# Shaping a minibinder for SAUR32

A phenylalanine on a loop marks this site on SAUR32, an auxin-responsive protein from Arabidopsis thaliana. The site also includes hydrophobic helix residues, charged side chains and accessible loop backbone.

Target sequence: MGTGEKTLKSFQLHRKQSVKVKDVPKGCLAIKVGSQGEEQQRFIVPVLYFNHPLFMQLLKEAEDEYGFDQKGTITIPCHVEEFRYVQALIDGERSVYNGNNHHHRHGGRDQYHHLVGCFRA

Starting minibinder, 67 residues: SNMTLSEIVLAQIKVLSKVHRFLYSEFEEDMDDNKEYILRTIRKTLINLVEEYKEAEIADALEAAAQ

The two are predicted to dock like this:
């Protein structure tokens, strides 16, 4: 509470209640990424990532490792570098396409065959 | 052997449904417009996946019949 009100207030009060969601852009959510033994890092991702097969595969890994019945945030158990590669691919596809065909999936599967092995299925 | 297309889409539906339930549980005590948008967008993705699942079943059936 105290004197750190300029920054710690945002920090301290976020733990339970007056969350400063304004640090998370509209349409985005915070997740954690890190394989076992690696320090987890916080990433902000657009919810539209959930339309992408590669991100769905990461969510499957999160379910297998941690489940979704614990309090907190979604935690993806992959190396941060692998996540950044996936993030760059998803973001690049959004730039190349019309941008509003993210609900369209018929073309996306063919483009991602070469990355399936990255997740060690 | 590899999963069929419909099996892959079904697995995606199952995982995303669990994610929706989890996020709803996390969001419900302090809901706001952004959290509602996130949940609604996930539901739209789920609806699209269900349609894709129906198409995948047809495609799998045609593939099997062609063999």
């Amino acid at each position: 509470m105290g004197t750190g009100e300029k920054t710690l207030k945002s920090f301290q009060l976020h733990r339970k209640q007056s969350v400063k969601v304004k640090d998370v852009p509209k349409g985005c959510l915070a997740i954690k990424v890190g394989s076992q033994g690696e320090e987890q890092q916080r990433f902000i991702v657009p919810v539209l990532y959930f339309n992408h097969p590669l991100f769905m595969q990461l969510l499957k890994e999160a379910e297998d490792e941690y489940g979704f019945d614990q309090k907190g945030t979604i935690t993806i158990p992959c190396h941060v570098e692998e996540f950044r590669y996936v993030q760059a691919l998803i973001d690049g596809e959004r730039s190349v396409y019309n941008g509003n065909n993210h609900h369209h999936r018929h073309g996306g599967r063919d483009q991602y065959h070469h990355l399936v092995g990255c997740f060690r299925a | 052997s590899n999963m069929t297309l419909s099996e892959i889409v079904l697995a995606q539906i199952k995982v995303l449904s669990k994610v929706h339930r989890f996020l709803y549980s996390e969001f419900e005590e302090d809901m706001d417009d952004n959290k509602e948008y996130i949940l609604r967008t996930i539901r739209k993705t789920l609806i699209n996946l269900v349609e894709e699942y129906k198409e995948a079943e047809i495609a799998d059936a045609l593939e099997a019949a062609a063999q």

Every structure and outcome here reflects how a prediction model sees the interface, and none comes from an experiment. Each round makes substitutions in the binder and is compared with the baseline, the best design so far.

## Round 1: Gln12 to Glu, Asp32 to Trp

Q: What do an acid in helix 1 and a loop tryptophan do?

A: The ranking barely moves, so the baseline stays. Glu12 still touches target Met56 and adds a salt bridge to target Arg109, with no evident net benefit. Neither residue at position 32 makes lasting contact.

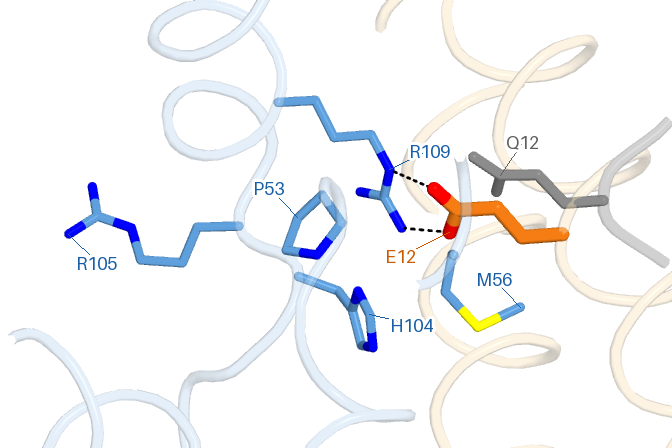
Gln12 to Glu near target Met56 and Arg109, with the old side chain gray, the new one orange and target residues blue. These views use one predicted model apiece and draw its polar contacts as dashes; the discussion ignores those that don't recur across predictions.

## Round 2: Leu16 to Trp, Glu26 to Gly, Ile38 to Val, Glu52 to Trp

Q: How do these size changes in helices 1 and 2 fare?

A: Predicted affinity falls, and they are dropped. The binder shifts, with Trp16 trading target Phe50 for Asn51, and Val38 trading target Leu29 for Phe50. Gly26 hydrogen-bonds to target Gly72 but loses the side-chain packing, while position 52 stays unengaged. Disturbed hydrophobic packing may contribute.

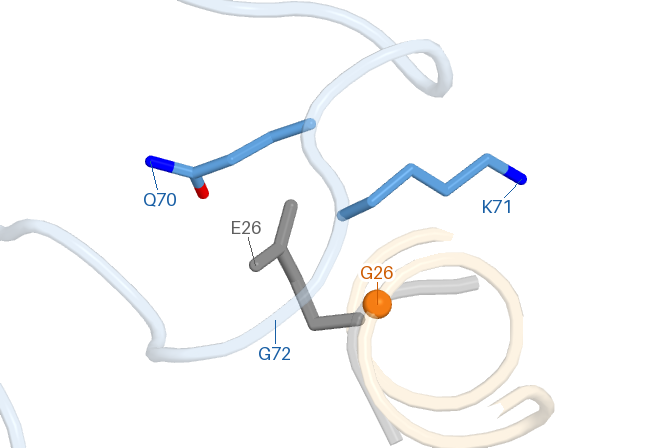
Glu26 to Gly near target Lys71 and Gly72, with the old binder overlaid on the new pose.

## Round 3: Phe22 to Gln, Ile38 to His

Q: What if a hydrophobic residue on each contact helix turns polar?

A: The design ranks far worse and is discarded. In the baseline, Phe22 rests against target Phe68, Thr73 and Ile74, and binder Ile38 against target Leu29 and Val47. The variant cannot be placed reliably, perhaps because polar groups suit these largely nonpolar patches poorly.

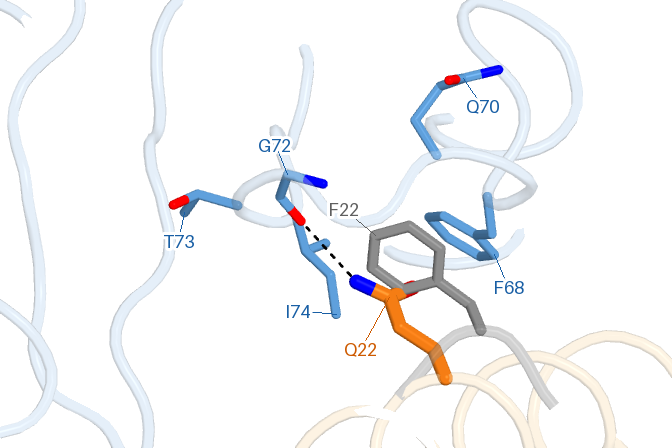
Phe22 to Gln with target Phe68, Thr73 and Ile74.

## Round 4: Ile8 to Trp, Leu16 to Pro, Phe22 to Asn, Asp32 to Leu

Q: What follows from reworking helix 1 and the loop after it?

A: The set is computed to be strongly unfavorable and is rejected. No dependable pose emerges. Binder Ile8 and Asp32 had little or no contact, whereas Leu16 covered target Phe50 and Met56. A helix-breaking proline there and the loss of the binder's Phe22 ring are plausible causes.

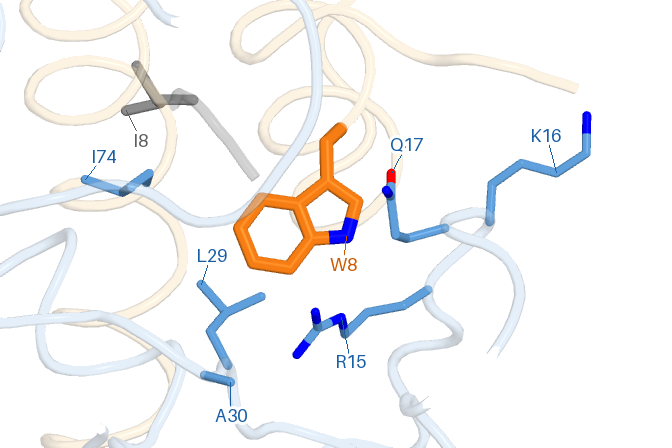
Ile8 to Trp with target Leu29, Ala30 and Ile74, the old binder overlaid on the new pose.

## Round 5: Tyr24 to Ala, Glu36 to Arg

Q: What comes of trimming a ring from helix 1 and reversing a charge on helix 2?

A: Predicted affinity rises slightly, and both substitutions enter the baseline. Neither position holds onto the target before or after, so the contacts do not explain the gain.

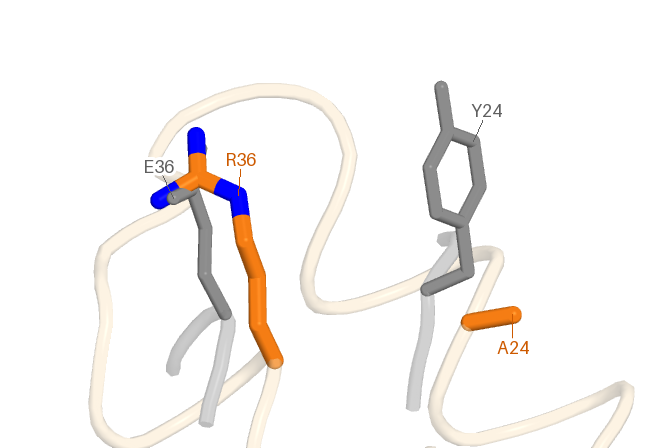
Tyr24 to Ala and Glu36 to Arg, with no target residue near enough to draw.

## Round 6: Ala11 to Glu, Val15 to Ile, Val19 to Thr, Asp32 to Glu

Q: How do three substitutions in helix 1 and one in a loop compare?

A: They rank worse and are not kept. Glu11 gains a salt bridge to target Lys60, and Ile15 extends to target Glu63 and Phe68. Thr19 keeps target Phe50 but loses Leu59 and Phe68, while position 32 remains free. These mixed changes point to no single cause.

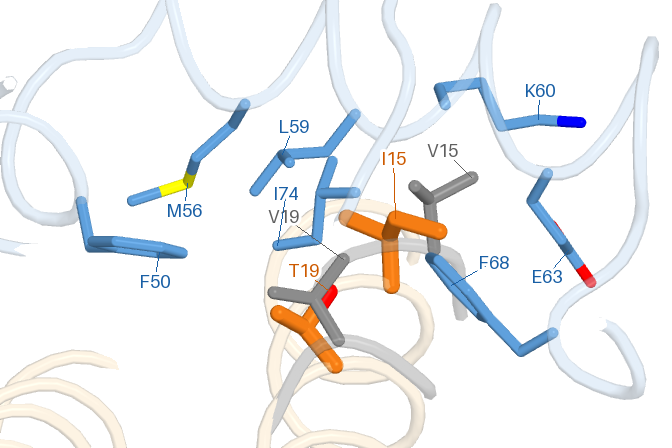
Val15 to Ile and Val19 to Thr with target Phe50, Leu59 and Phe68.

## Round 7: Thr4 to Tyr, Gln12 to Val, Leu16 to Asn, Thr41 to Gln

Q: What happens when the opening loop and both contact helices change?

A: Predicted affinity falls sharply, so the baseline stands. The binder's placement becomes uncertain. Thr4 had no stable contact, Gln12 touched target Met56, and Thr41 touched target Val47. Polar Asn16 probably suits target Phe50 and Met56 less than leucine does, though its effect is not isolated.

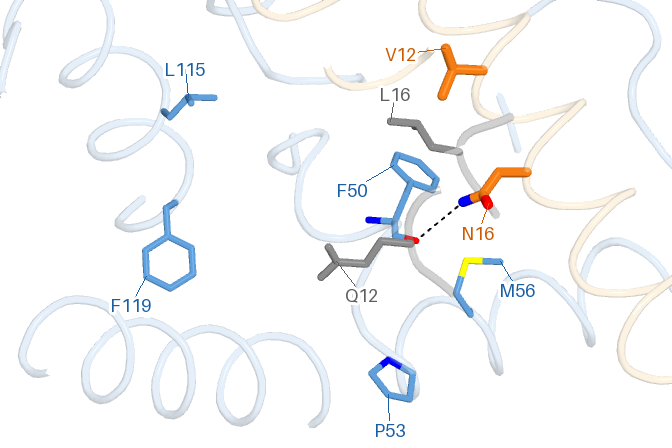
Leu16 to Asn and Gln12 to Val with target Phe50, Pro53 and Met56.

## Round 8: Lys18 to His, Asp30 to Arg

Q: What do a histidine in helix 1 and a loop arginine change?

A: The pair is computed to be about neutral and is left out. His18 replaces the salt bridge to target Glu63 with a hydrogen bond, which may partly compensate, and loses target Phe68. Position 30 has no regular partner either way.

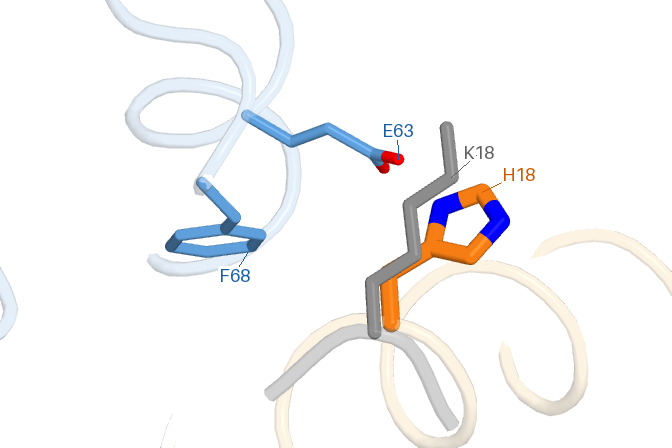
Lys18 to His with target Glu63 and Phe68.

## Round 9: Val19 to Met, Ile38 to Met

Q: How does a methionine on each contact helix fare?

A: This variant ranks far worse and is set aside. Val19 had met target Phe50, Leu59 and Phe68, and binder Ile38 had met target Val47, but now no trustworthy arrangement appears. Flexible chains may fit less well than the branched ones, and either substitution could be responsible.

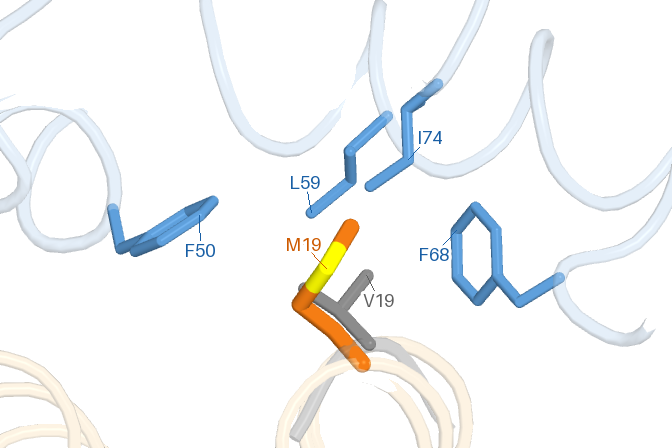
Val19 to Met with target Phe50, Leu59, Phe68 and Ile74.

## Round 10: Ile8 to Val, Asn34 to Asp

Q: What about a shorter side chain on helix 1 and an acid on helix 2?

A: The combination is computed to be unfavorable and is dropped. Position 8 has no lasting contact in either form. Asn34 hydrogen-bonds to the backbone of target Gly27 and Cys28, whereas Asp34 loses the Cys28 bond, possibly because it lacks the amide's hydrogen donor. Binder Phe22 also loses target Thr73 and Ile74.

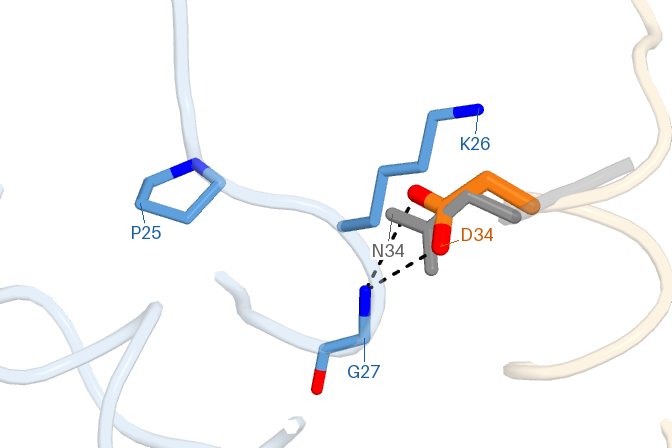
Asn34 to Asp near target Lys26 and Gly27, with the old binder overlaid on the new pose.

## Round 11: Leu10 to Lys, Gln12 to Glu, Val15 to Ile, Lys44 to Gly

Q: What results from rearranging helix charges and enlarging position 15?

A: The design ranks slightly better and becomes the baseline. Glu12 forms salt bridges with target Arg105 and Arg109, and binder Glu52 also pairs with Arg109. Ile15 adds target Met56 and Glu63, while positions 10 and 44 stay off the interface. Charge matching and fuller packing may both help.

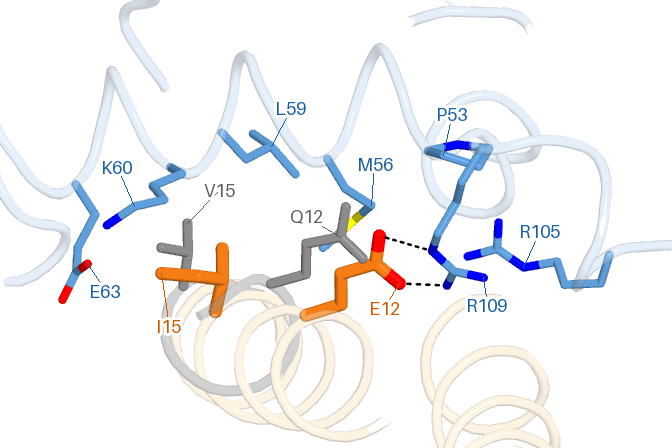
Val15 to Ile and Gln12 to Glu with target Met56, Glu63, Arg105 and Arg109.

## Round 12: Glu12 to Gln, Ile15 to Val, Ala24 to Tyr, Arg36 to Glu

Q: What if these helix positions regain their starting residues?

A: Predicted affinity holds about level, and the baseline is retained. Gln12 gives up the salt bridges, and Val15 loses target Met56 and Glu63. Positions 24 and 36 still lack partners. Together, the undone substitutions seem to contribute little.

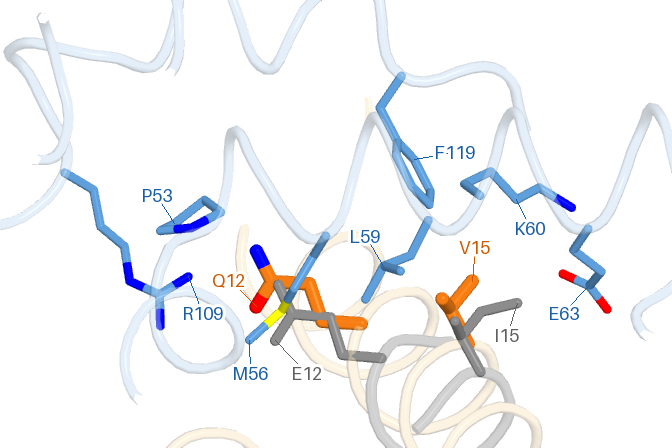
Ile15 to Val and Glu12 to Gln with target Met56, Leu59, Lys60 and Arg109.

## Round 13: Val9 to Leu, Glu26 to Gln, Tyr37 to Phe, Gly44 to Ala

Q: How do these conservative swaps in helices 1 and 2 add up?

A: They rank about the same and are not adopted. Leu9 leans more fully on target Arg109, while Gln26 only grazes its target loop and loses the Gly72 hydrogen bond. Phe37 keeps target Gly27, so that contact appears not to need the hydroxyl. Position 44 remains unengaged.

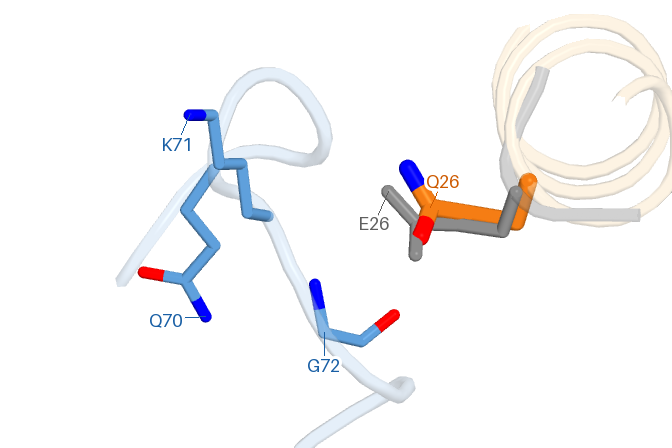
Glu26 to Gln with target Gln70, Lys71 and Gly72.

## Round 14: Leu5 to Tyr, Val19 to Tyr

Q: What do two tyrosines on helix 1 do?

A: Their effect is computed to be roughly neutral, leaving the baseline in place. Tyr5 reaches target Val116 and Arg120, and Tyr19 adds target Leu59 and Ile74. Losses elsewhere, including binder Glu12's salt bridge to target Arg109, may offset the added packing.

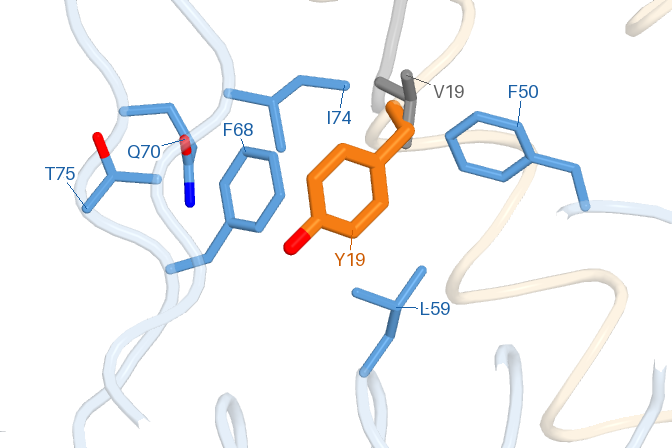
Val19 to Tyr with target Phe50, Leu59, Phe68 and Ile74.

## Round 15: Ile15 to Val, Gly44 to Lys

Q: What if each contact helix gets a starting residue back?

A: The ranking is essentially unchanged, so Ile15 and Gly44 stay. Val15 loses target Glu63 but still covers Met56, Leu59 and Lys60, suggesting that either branched residue serves. Position 44 again finds no consistent partner.

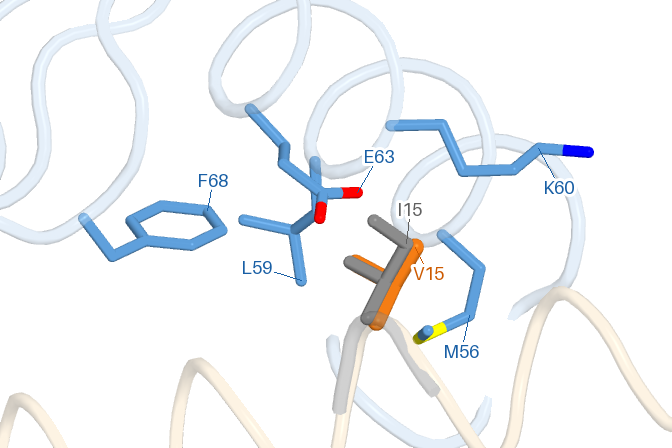
Ile15 to Val with target Met56, Leu59, Lys60 and Glu63.

## Round 16: Val19 to Ser, Glu26 to Gln

Q: How do a small hydroxyl side chain and a neutral amide fare on helix 1?

A: Predicted affinity rises, making this the new baseline. Ser19 only brushes target Phe50, Leu59 and Phe68, and Gln26 preserves glutamate's contacts with target Lys71 and Gly72. Binder Ile15, Leu23 and Leu49 gain target Phe68, Phe50 and Met56 respectively, although Ile15 leaves Met56. A smaller residue 19 may let its neighbors settle closer, but neither substitution is tested alone.

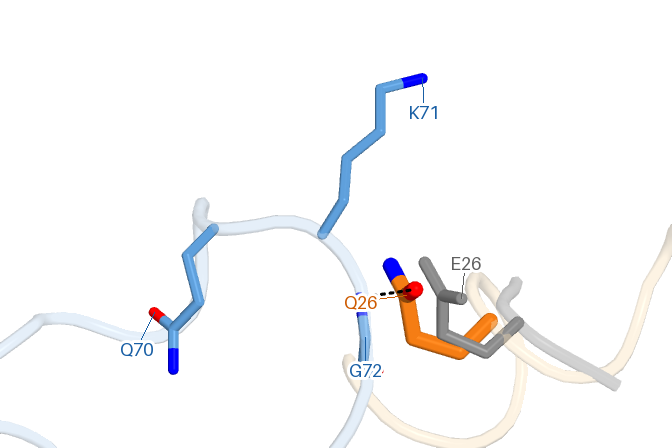
Glu26 to Gln beside target Gln70, Lys71 and Gly72.

## Round 17: Glu12 to Gln, Ser19 to Thr

Q: What if helix 1 loses a charge and gains a methyl group?

A: Predicted affinity scarcely changes, and neither is carried forward. Gln12 keeps target Met56 but loses Arg109. Thr19 presses on target Phe50 as binder Leu23 leaves it, so one contact may stand in for the other.

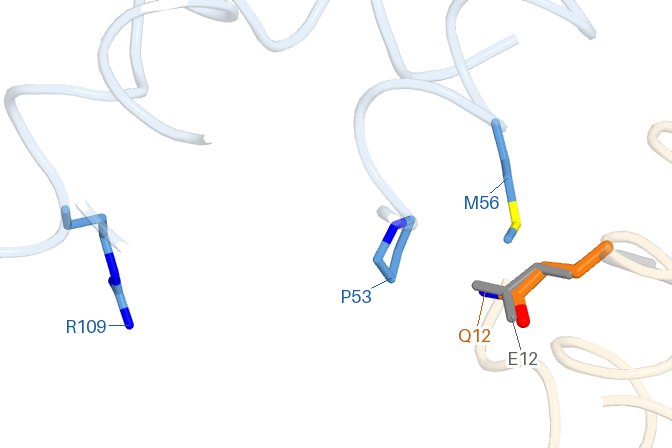
Glu12 to Gln with target Pro53, Met56 and Arg109.

## Round 18: Leu23 to Tyr, Thr45 to Tyr

Q: What comes of adding a ring to each contact helix?

A: The design ranks about level with the baseline, which stays. Tyr23 matches leucine's contacts with target Leu29, Phe50 and Ile74. Tyr45 exchanges the hydrogen bond to target Asn51 for extra packing against Leu48 and Phe50, possibly an even trade.

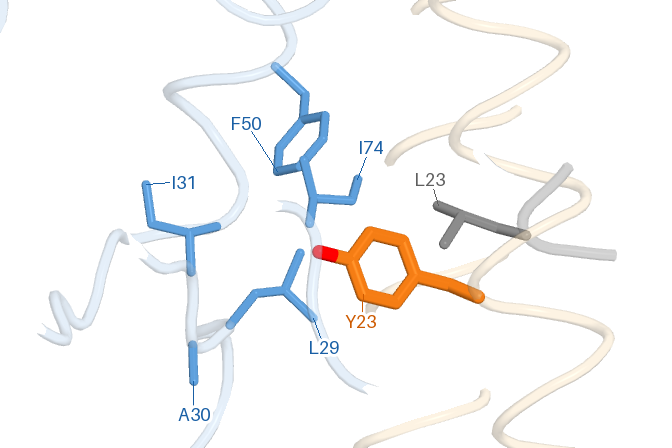
Leu23 to Tyr with target Leu29, Phe50 and Ile74.

## Round 19: Ile8 to Gln, Thr45 to Ile

Q: What if helix 1 gains a polar residue and helix 2 a nonpolar one?

A: The pair is computed to be unfavorable and is discarded. Position 8 just skims target Arg109 in both designs. Ile45 reaches target Phe50, but its side chain cannot hydrogen-bond to Asn51. It may compensate for that loss less well than the larger tyrosine.

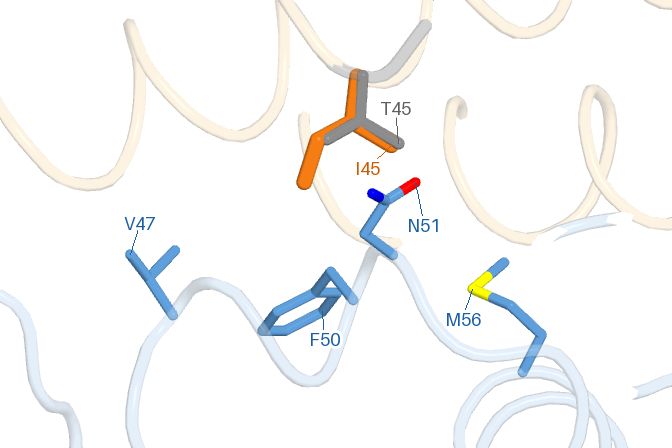
Thr45 to Ile with target Val47, Phe50 and Asn51.

## The final design

The round 16 design is the overall best and ranks far better than the start. It carries Leu10 to Lys, Gln12 to Glu, Val15 to Ile, Val19 to Ser, Tyr24 to Ala, Glu26 to Gln, Glu36 to Arg and Lys44 to Gly, and its interface is predicted with confidence.

Final sequence: SNMTLSEIVKAEIKILSKSHRFLASQFEEDMDDNKRYILRTIRGTLINLVEEYKEAEIADALEAAAQ

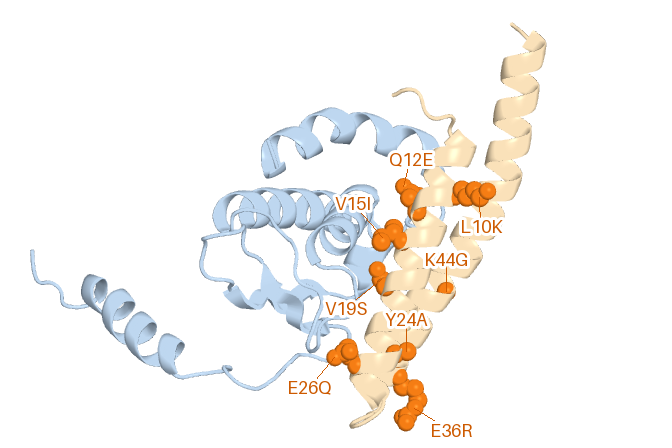
The final complex, with the target pale blue, the binder pale orange and side chains that differ from the start as orange spheres.

## What SAUR32 wants from a binder

The predictions favor a hydrophobic center: binder Leu16 against target Phe50 and Met56, binder Phe22 against target Phe68 and Ile74, and binder Ile38 against target Leu29 and Val47. Every variant altering these positions ranks worse or far worse, though always alongside other substitutions. Binder Leu23 and Ile42 extend this surface.

Binder position 15 accepts valine or isoleucine. Position 19 follows no simple size rule, since the best design has serine, yet tyrosine is tolerated.

Around the center, the favored design hydrogen-bonds through Gln26 and Asn34 to target loop backbone, and through Thr45 to target Asn51. Binder Lys18 pairs with target Glu63, and binder Glu12 and Glu52 with the target's arginines, although the charges at 12 and 18 appear to add little.

The predictions argue against proline, asparagine or tryptophan at binder position 16, polar residues at 22 or 38, and paired methionines at 19 and 38. Aspartate at 34 and isoleucine at 45 also look best avoided.